Single-residue variants of a nanobody designed against an ASCH domain-containing protein

The target was an ASCH domain-containing protein from Burkholderiales.

Target sequence: MHVQVIGFIPPHVGLEGEFNTVRLGGKMAKVLTPGQEVFLMDEKEKAVFGRAAVISVEMGKLEELCEVHAHKNHTELANDPAGAPQRLMTFIQKIFGPHIAPPHKRTCVVYLRRIE

Starting nanobody, numbered sequentially along the chain: DVQLVESGGGLVQAGGSLRLSCAASGFTISSYDMYWGRQAPGKGREWVSGIQKGTDKTAYASSVKGRFTISRDNAKNTLYLQMNNLKPEDTALYYCARLIDDGYTKTLYWGQGTQVTVSS

Predicted complex (target, then binder):
């Protein structure tokens, strides 16, 4: 039996209630289905810290997805929605670099609802 | 063929101990993060404990911390869960799992499970 796991680097900000996470590439859309339950894992400790239900998975270009969804990203929930797309895009490109995360990069946005 | 075969379950009185084993074949256990999970009747599967590849750093769910110990024997390609001070709420089907991480997704691949029943 297979169970999907979604990792998060601490600190775990905005991971209660409903939120999204941005994942480069298209593979999350292939393995996740709305209504599916997933484990949430601390990437540093490799320990599961919670469970969530998948609300939706949307594919698109990184820049376009940030324009539409960044204000609901878990890292942006407490921030001013204005400017969220640029802050999220800058953050992602800082982590991965512009070669791996160009604005046209095929990307998934996964909406989750925390269960436990 | 990748297989995970759990054993060592049984009926035990509250306060007692059991040691679960997970024999792995088709892969080298030390090359993967390995986990124990459990599923009680009518409940979803619960993560119990993990051991990291390389460092052998361990982690535990709060409900079992201090009572359960995960370990592995690389020469026998076997994962263990030592369970002490067992409680009726520990009654469940216990599974070991291998974490598969391809850089894009993470998946836990589970064995068939071994039953642990703790009587009051």
């Amino acid at each position: 039996m297979h169970v999907q796991v979604i990792g998060f680097i601490p600190p775990h900000v905005g991971l209660e209630g409903e939120f999204n996470t941005v994942r480069l590439g298209g593979k999350m859309a292939k393995v996740l289905t709305p209504g599916q339950e997933v484990f949430l894992m601390d990437e540093k400790e490799k320990a599961v810290f919670g469970r969530a239900a998948v609300i939706s998975v949307e594919m698109g270009k990184l820049e376009e997805l940030c324009e539409v969804h960044a204000h609901k990203n878990h890292t942006e929930l407490a921030n001013d929605p204005a400017g969220a797309p640029q802050r999220l895009m800058t953050f992602i490109q800082k982590i991965f670099g512009p070669h791996i995360a160009p604005p046209h990069k095929r990307t998934c946005v996964v909406y989750l609802r925390r269960i436990e | 063929d990748v297989q995970l075969v759990e054993s060592g379950g049984g009926l035990v009185q509250a306060g007692g101990s059991l040691r679960l084993s997970c024999a792995a074949s088709g892969f080298t256990i030390s090359s993967y993060d390995m986990y124990w999970g459990r599923q009680a009747p009518g409940k979803g599967r619960e993560w119990v404990s993990g051991i990291q590849k390389g460092t052998d750093k361990t982690a535990y769910a709060s409900s079992v911390k201090g009572r359960f110990t995960i370990s592995r024997d690389n020469a026998k390609n076997t994962l263990y869960l030592q369970m002490n001070n067992l409680k009726p709420e520990d009654t469940a089907l216990y599974y070991c799992a291998r974490l598969i991480d391809d850089g894009y997704t993470k998946t836990l691949y589970w064995g068939q499970g071994t039953q642990v029943t703790v009587s009051s």

All structures, and all gains or losses in binding, were computed rather than measured.

The first variant changed nanobody leucine 108, in CDR3, to tryptophan. The leucine paired its backbone with target Val3 and rested against Val5 and Phe39. The edit was predicted to weaken binding greatly, and the starting design remained the current lead. No reliable pose emerged, perhaps because the indole was too bulky for this hydrophobic site.

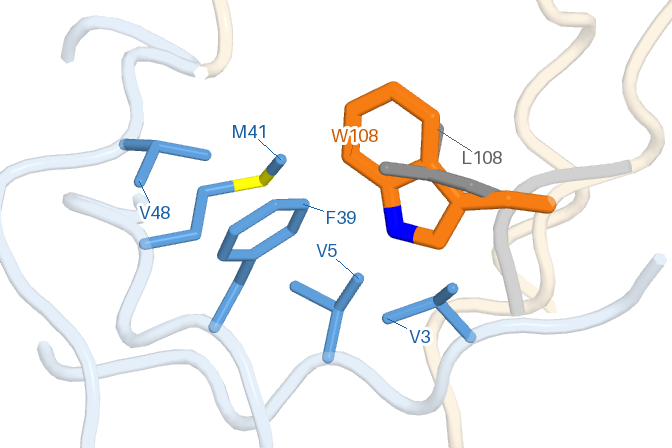
Leucine 108 (gray) to tryptophan (orange), overlaid on the lead's pose, with target Val3, Val5 and Phe39 (blue). Here and below, any dashes link polar atoms that lie close in one sampled model; the text follows the consensus of the predictions, so the two can differ.

Lysine 106 in CDR3 was changed to glutamate. The lysine touched target Val5, shared a backbone hydrogen bond with it, and formed a salt bridge with Glu43 while lying near the like-charged Lys46. This variant ranked lower and could not be placed with confidence. Repulsion from Glu43 may have outweighed any attraction to Lys46.

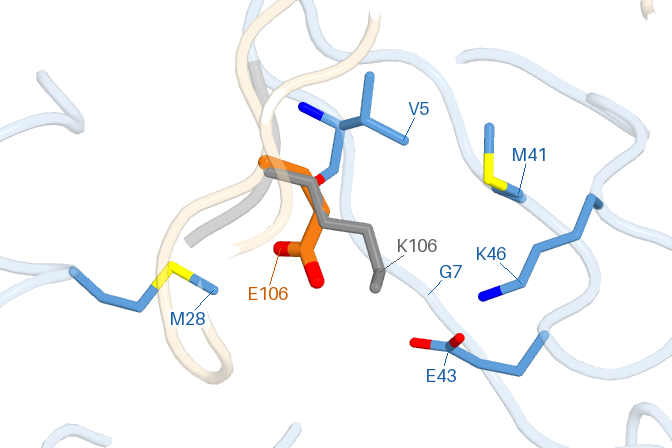
Lysine 106 to glutamate, overlaid near target Val5, Glu43 and Lys46.

Glutamine 52 in CDR2, which hydrogen-bonded to the backbone of target Glu45 and lay against Lys46, was changed to serine. The edit was computed to be unfavorable. The pose was uncertain, but serine was probably too short to reach that backbone.

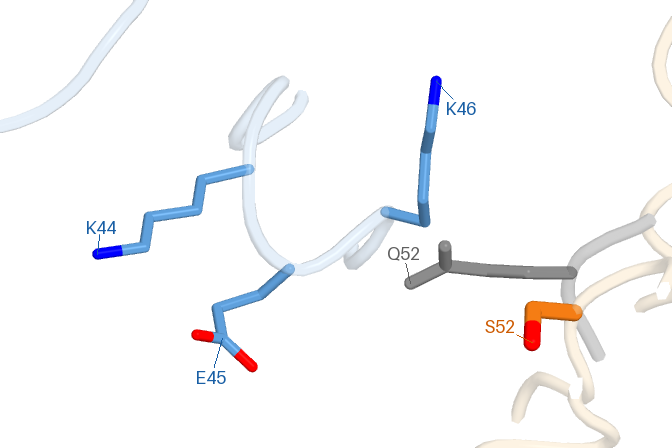
Glutamine 52 to serine, with target Lys44, Glu45 and Lys46.

At the same contact, glutamine 52 was changed to glutamate. This was predicted to diminish binding sharply, and gave no dependable complex. Glutamate has the same reach but lacks the amide's hydrogen-bond donor, and its charge may have been poorly tolerated beside target Glu45.

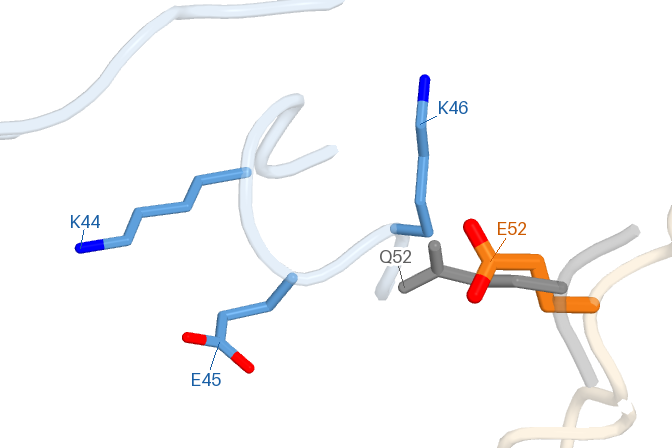
Glutamine 52 to glutamate, with target Lys44, Glu45 and Lys46.

Lysine 106, the partner of target Glu43, was next changed to asparagine. The variant ranked far lower, with no well-defined pose. Loss of the salt bridge was a plausible cause, although the contacts did not explain why a neutral residue fared worse than glutamate.

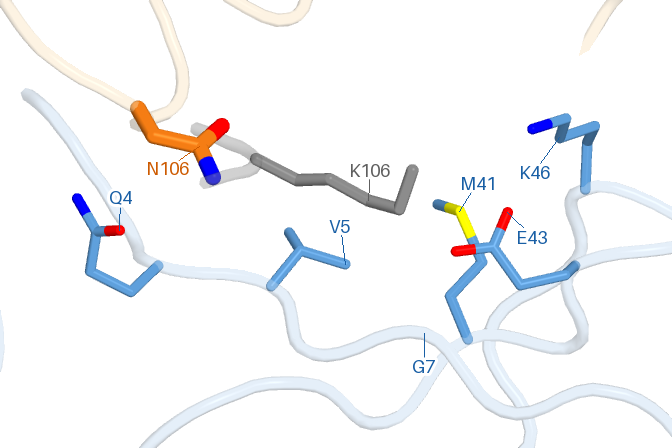
Lysine 106 to asparagine, overlaid near target Val5, Glu43 and Lys46.

Tyrosine 104 in CDR3, which leaned on target Lys27, was changed to glutamate. The edit was predicted to boost binding greatly, and this variant became the current lead. Glu104 contacted target Gly25 and Lys27 and hydrogen-bonded to the backbone of Gly26 and Lys27. Nanobody Asp102 also gained packing against Lys27, as did Trp110 against target His2. Gly26 and Lys27 begin a helix, where backbone NH groups typically lack partners, so the carboxylate probably capped the helix at its partially positive end.

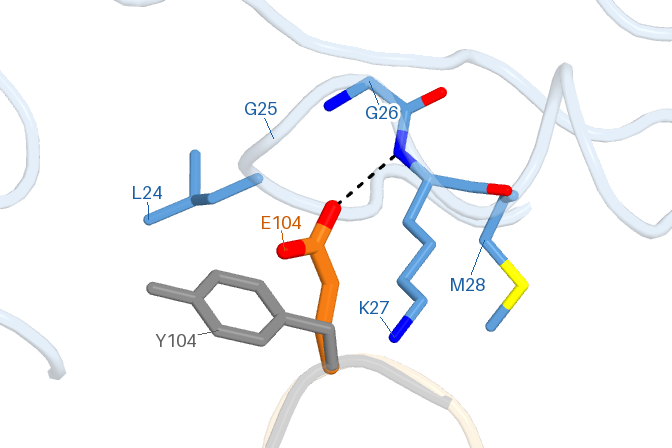
Tyrosine 104 to glutamate, with target Gly25, Gly26 and Lys27.

With Glu104 carried forward, lysine 106 was changed to valine, replacing the side chain that met target Val5 and Glu43. This was computed to be highly unfavorable. The nanobody adopted a different pose, in which Val106 touched target Leu24, suggesting that the lysine helped to fix the original orientation.

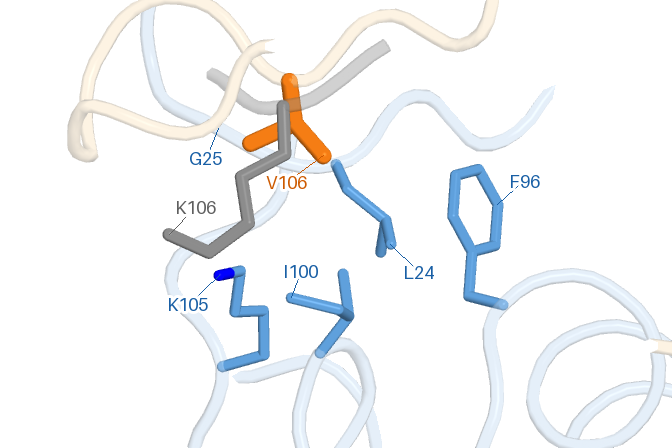
Lysine 106 to valine, with the earlier nanobody overlaid on the variant's pose near target Leu24 and Gly25.

Glutamate 104, bonded to the backbone of target Gly26 and Lys27, was changed to aspartate. Binding was predicted to weaken markedly, and the model gave no trustworthy placement. Since the charge was preserved, the likely problem was a side chain one methylene too short.

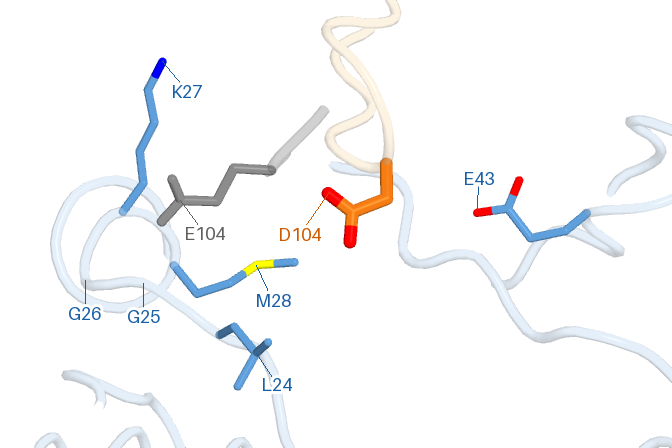
Glutamate 104 to aspartate, overlaid near target Gly25, Gly26 and Lys27.

Threonine 105 in CDR3, which sat against target Lys27, was changed to aspartate. The variant ranked much lower and lacked a reliable pose. Despite the nearby positive charge, a carboxylate may have been unable to replace the packing supplied by threonine.

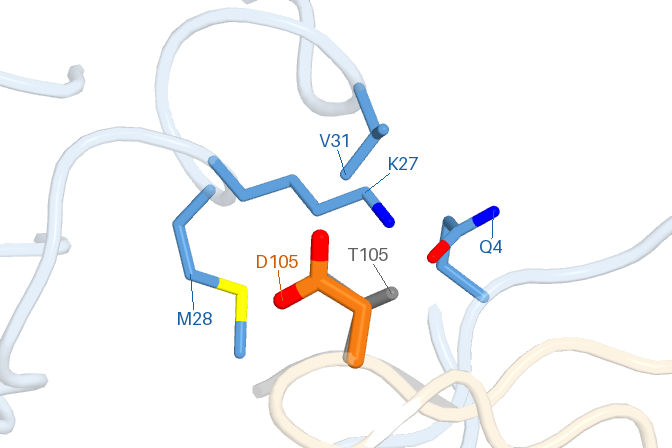
Threonine 105 to aspartate, overlaid near target Lys27, Met28 and Val31.

Another variant changed lysine 106 to leucine, at the contact with target Val5 and Glu43. It was predicted to diminish binding substantially, and its orientation was unresolved. Leucine offers hydrocarbon surface without a charge, so nonpolar contact alone appeared insufficient here.

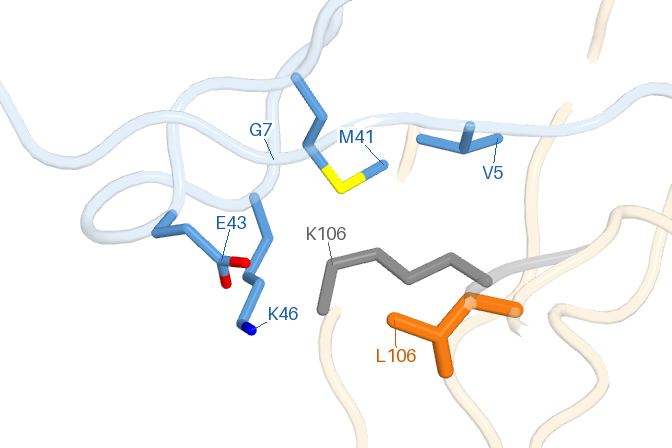
Lysine 106 to leucine, overlaid near target Val5, Met41 and Glu43.

Threonine 105, beside target Lys27, was then changed to serine. The edit was computed to be strongly unfavorable and yielded no convincing complex. Serine keeps the hydroxyl but, like aspartate, lacks the branching methyl group, which may have mattered for packing or for the shape of the loop.

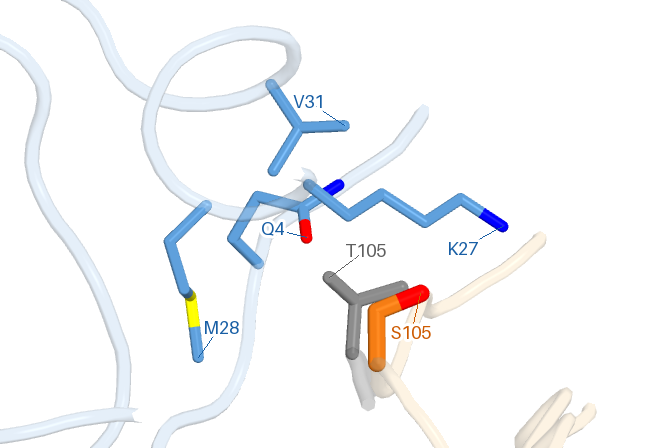
Threonine 105 to serine, overlaid near target Lys27, Met28 and Val31.

Isoleucine 100, a CDR3 residue with no persistent target contact, was changed to valine. This was predicted to strengthen binding, and the variant became the current lead, carrying Val100 and Glu104 forward. Valine made no lasting contact either, but nanobody Thr105 now also reached target Met28. The benefit was presumably indirect, perhaps arising from the way the loop settled.

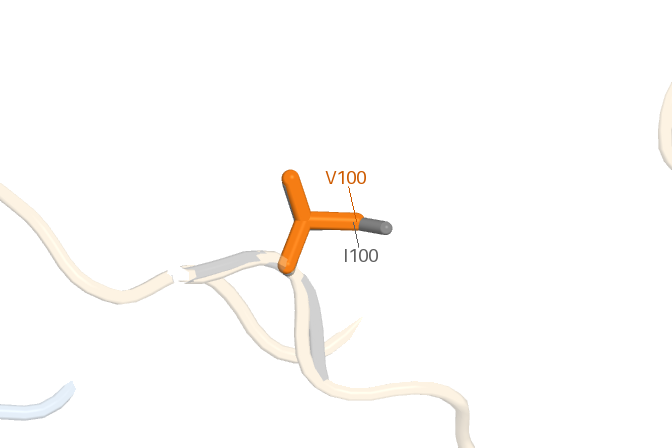
Isoleucine 100 to valine, with no target residue near enough to be drawn.

Threonine 107 in CDR3 was changed to isoleucine. The threonine lay against target His2 and Gln4 and hydrogen-bonded to the latter. The variant ranked far lower than the current lead. Isoleucine still touched both residues, but the hydrogen bond was gone, as was the packing of nanobody Asp102 on target Lys27. This polar face of the target strand seemed to favor a hydroxyl.

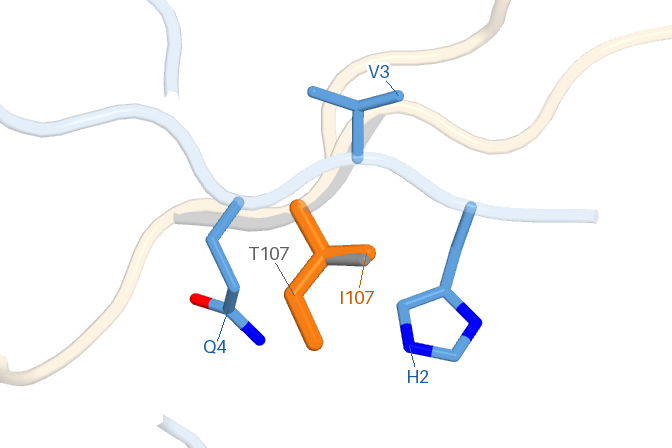
Threonine 107 to isoleucine, with target His2, Val3 and Gln4.

The edit of lysine 106 to asparagine was repeated in the current lead, where the lysine still paired with target Glu43. It was again predicted to weaken binding greatly, leaving the pose undetermined. Glu104 and Val100 apparently could not compensate for the missing lysine.

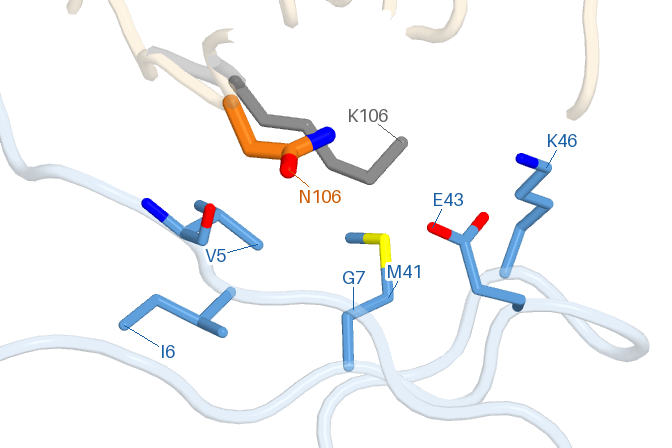
Lysine 106 to asparagine, overlaid near target Val5, Ile6 and Glu43.

Lysine 106, whose backbone also bonded to target Val5, was changed to proline. This was computed to be very unfavorable, and no credible pose was found. Proline lacks both the charge and a backbone NH, so it may have disrupted strand pairing as well as the salt bridge.

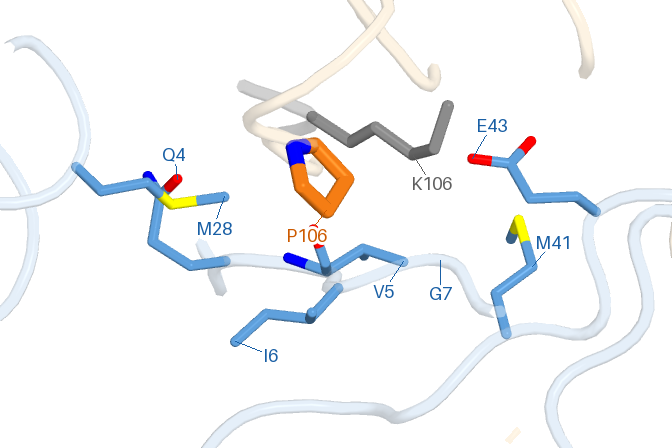
Lysine 106 to proline, overlaid near target Gln4, Val5 and Glu43.

Tyrosine 35 in CDR1, which contacted target Met41 and hydrogen-bonded to the backbone of Lys46, was changed to phenylalanine. Predicted binding was essentially unchanged, and the edit was not kept. The ring stayed on Met41 without the hydrogen bond. Nanobody Leu99 gained contact with target Val5, and Lys106 met target Met41 and no longer lay close to Lys46. Meanwhile, Glu104 lost its bond to target Lys27, and Thr107 its packing on Gln4. These shifts may have offset one another.

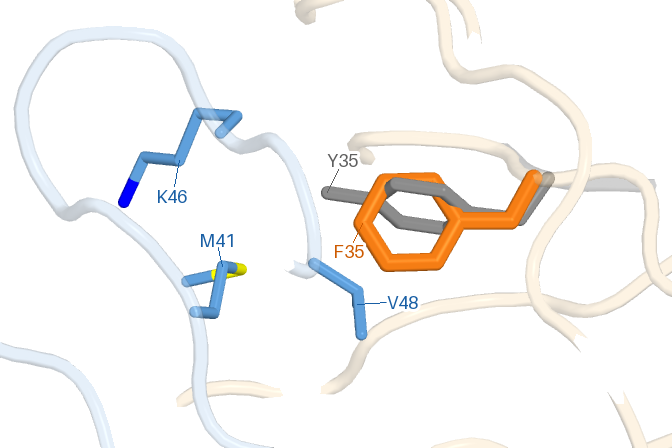
Tyrosine 35 to phenylalanine, with target Met41, Lys46 and Val48.

Tyrosine 109 in CDR3, which rested on target His2, was changed to glutamine. The variant ranked lower. Glutamine still touched His2, but nanobody Thr107, Leu108 and Trp110 lost packing against target Gln4, Val3 and His2, respectively. The aromatic ring may have helped to seat this whole segment.

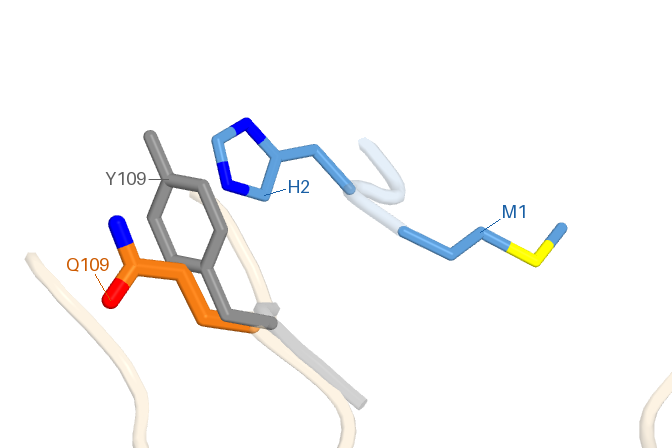
Tyrosine 109 to glutamine, with target Met1 and His2.

Leucine 99 in CDR3, in contact with target Met41, was changed to phenylalanine. The edit was predicted to diminish binding sharply. The ring reached both Met41 and Val5, but nanobody Gln52 lost its bond to target Glu45, and Asp102 and Thr105 lost packing on target Lys27 and Met28, respectively. The added bulk probably won one contact by displacing others.

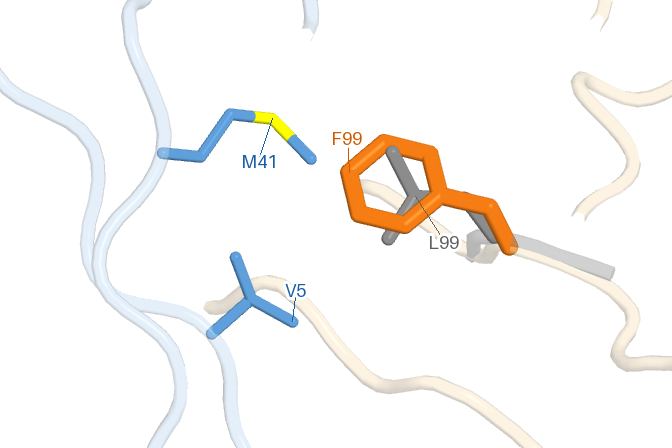
Leucine 99 to phenylalanine, with target Val5 and Met41.

Glutamate 104, still bonded to the start of the target helix, was changed to aspartate with Val100 present. The variant ranked far lower. Asp104 touched target Lys27 and formed a salt bridge with it, but made neither backbone hydrogen bond. Nanobody Asp102, Thr105 and Leu108 also lost some packing. Reaching the helix backbone thus seemed more valuable than pairing with the nearby charge.

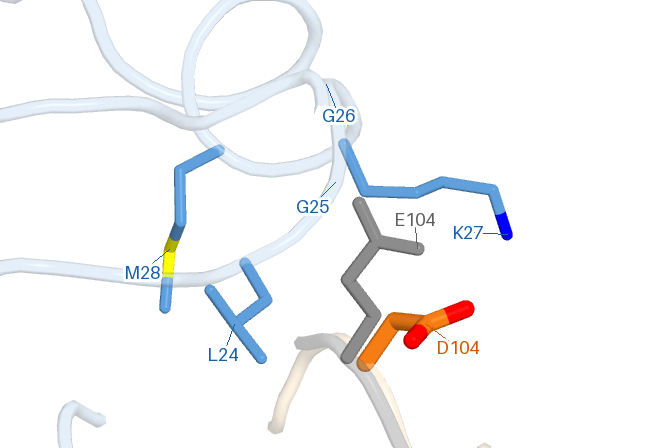
Glutamate 104 to aspartate, with target Gly25, Gly26 and Lys27.

The best design overall combined tyrosine 104 to glutamate with isoleucine 100 to valine. It ranked far higher than the starting design, and its interface was predicted with confidence.

Final nanobody sequence: DVQLVESGGGLVQAGGSLRLSCAASGFTISSYDMYWGRQAPGKGREWVSGIQKGTDKTAYASSVKGRFTISRDNAKNTLYLQMNNLKPEDTALYYCARLVDDGETKTLYWGQGTQVTVSS

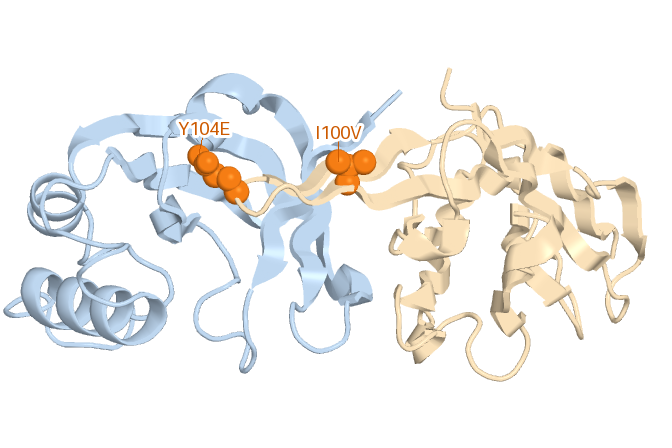
The final complex, with the target pale blue, the nanobody pale orange, and Val100 and Glu104 as orange spheres.

Taken together, the predictions favored a nanobody that ran along the target's first strand, with the backbones of Lys106, Leu108 and framework Trp110 bonded to target Val5, Val3 and Met1. Along this segment they preferred lysine at 106 to reach target Glu43, a hydroxyl at 107 for Gln4, a moderately sized hydrophobic residue at 108 and an aromatic ring at 109. At the target helix they favored glutamate at 104, long enough to bond to the backbone, supported by threonine at 105 and, indirectly, valine at 100. Glutamine was preferred at 52, while either tyrosine or phenylalanine served at 35. Nanobody Trp47 against target Ala47 and Val48, and the salt bridges from Lys57 to target Glu45 and Asp102 to target Lys27, completed the modelled interface but were not varied. The predictions disfavored added bulk at 99 or 108, aspartate at 104, serine or an acidic residue at 52 or 105, and every replacement tried for Lys106.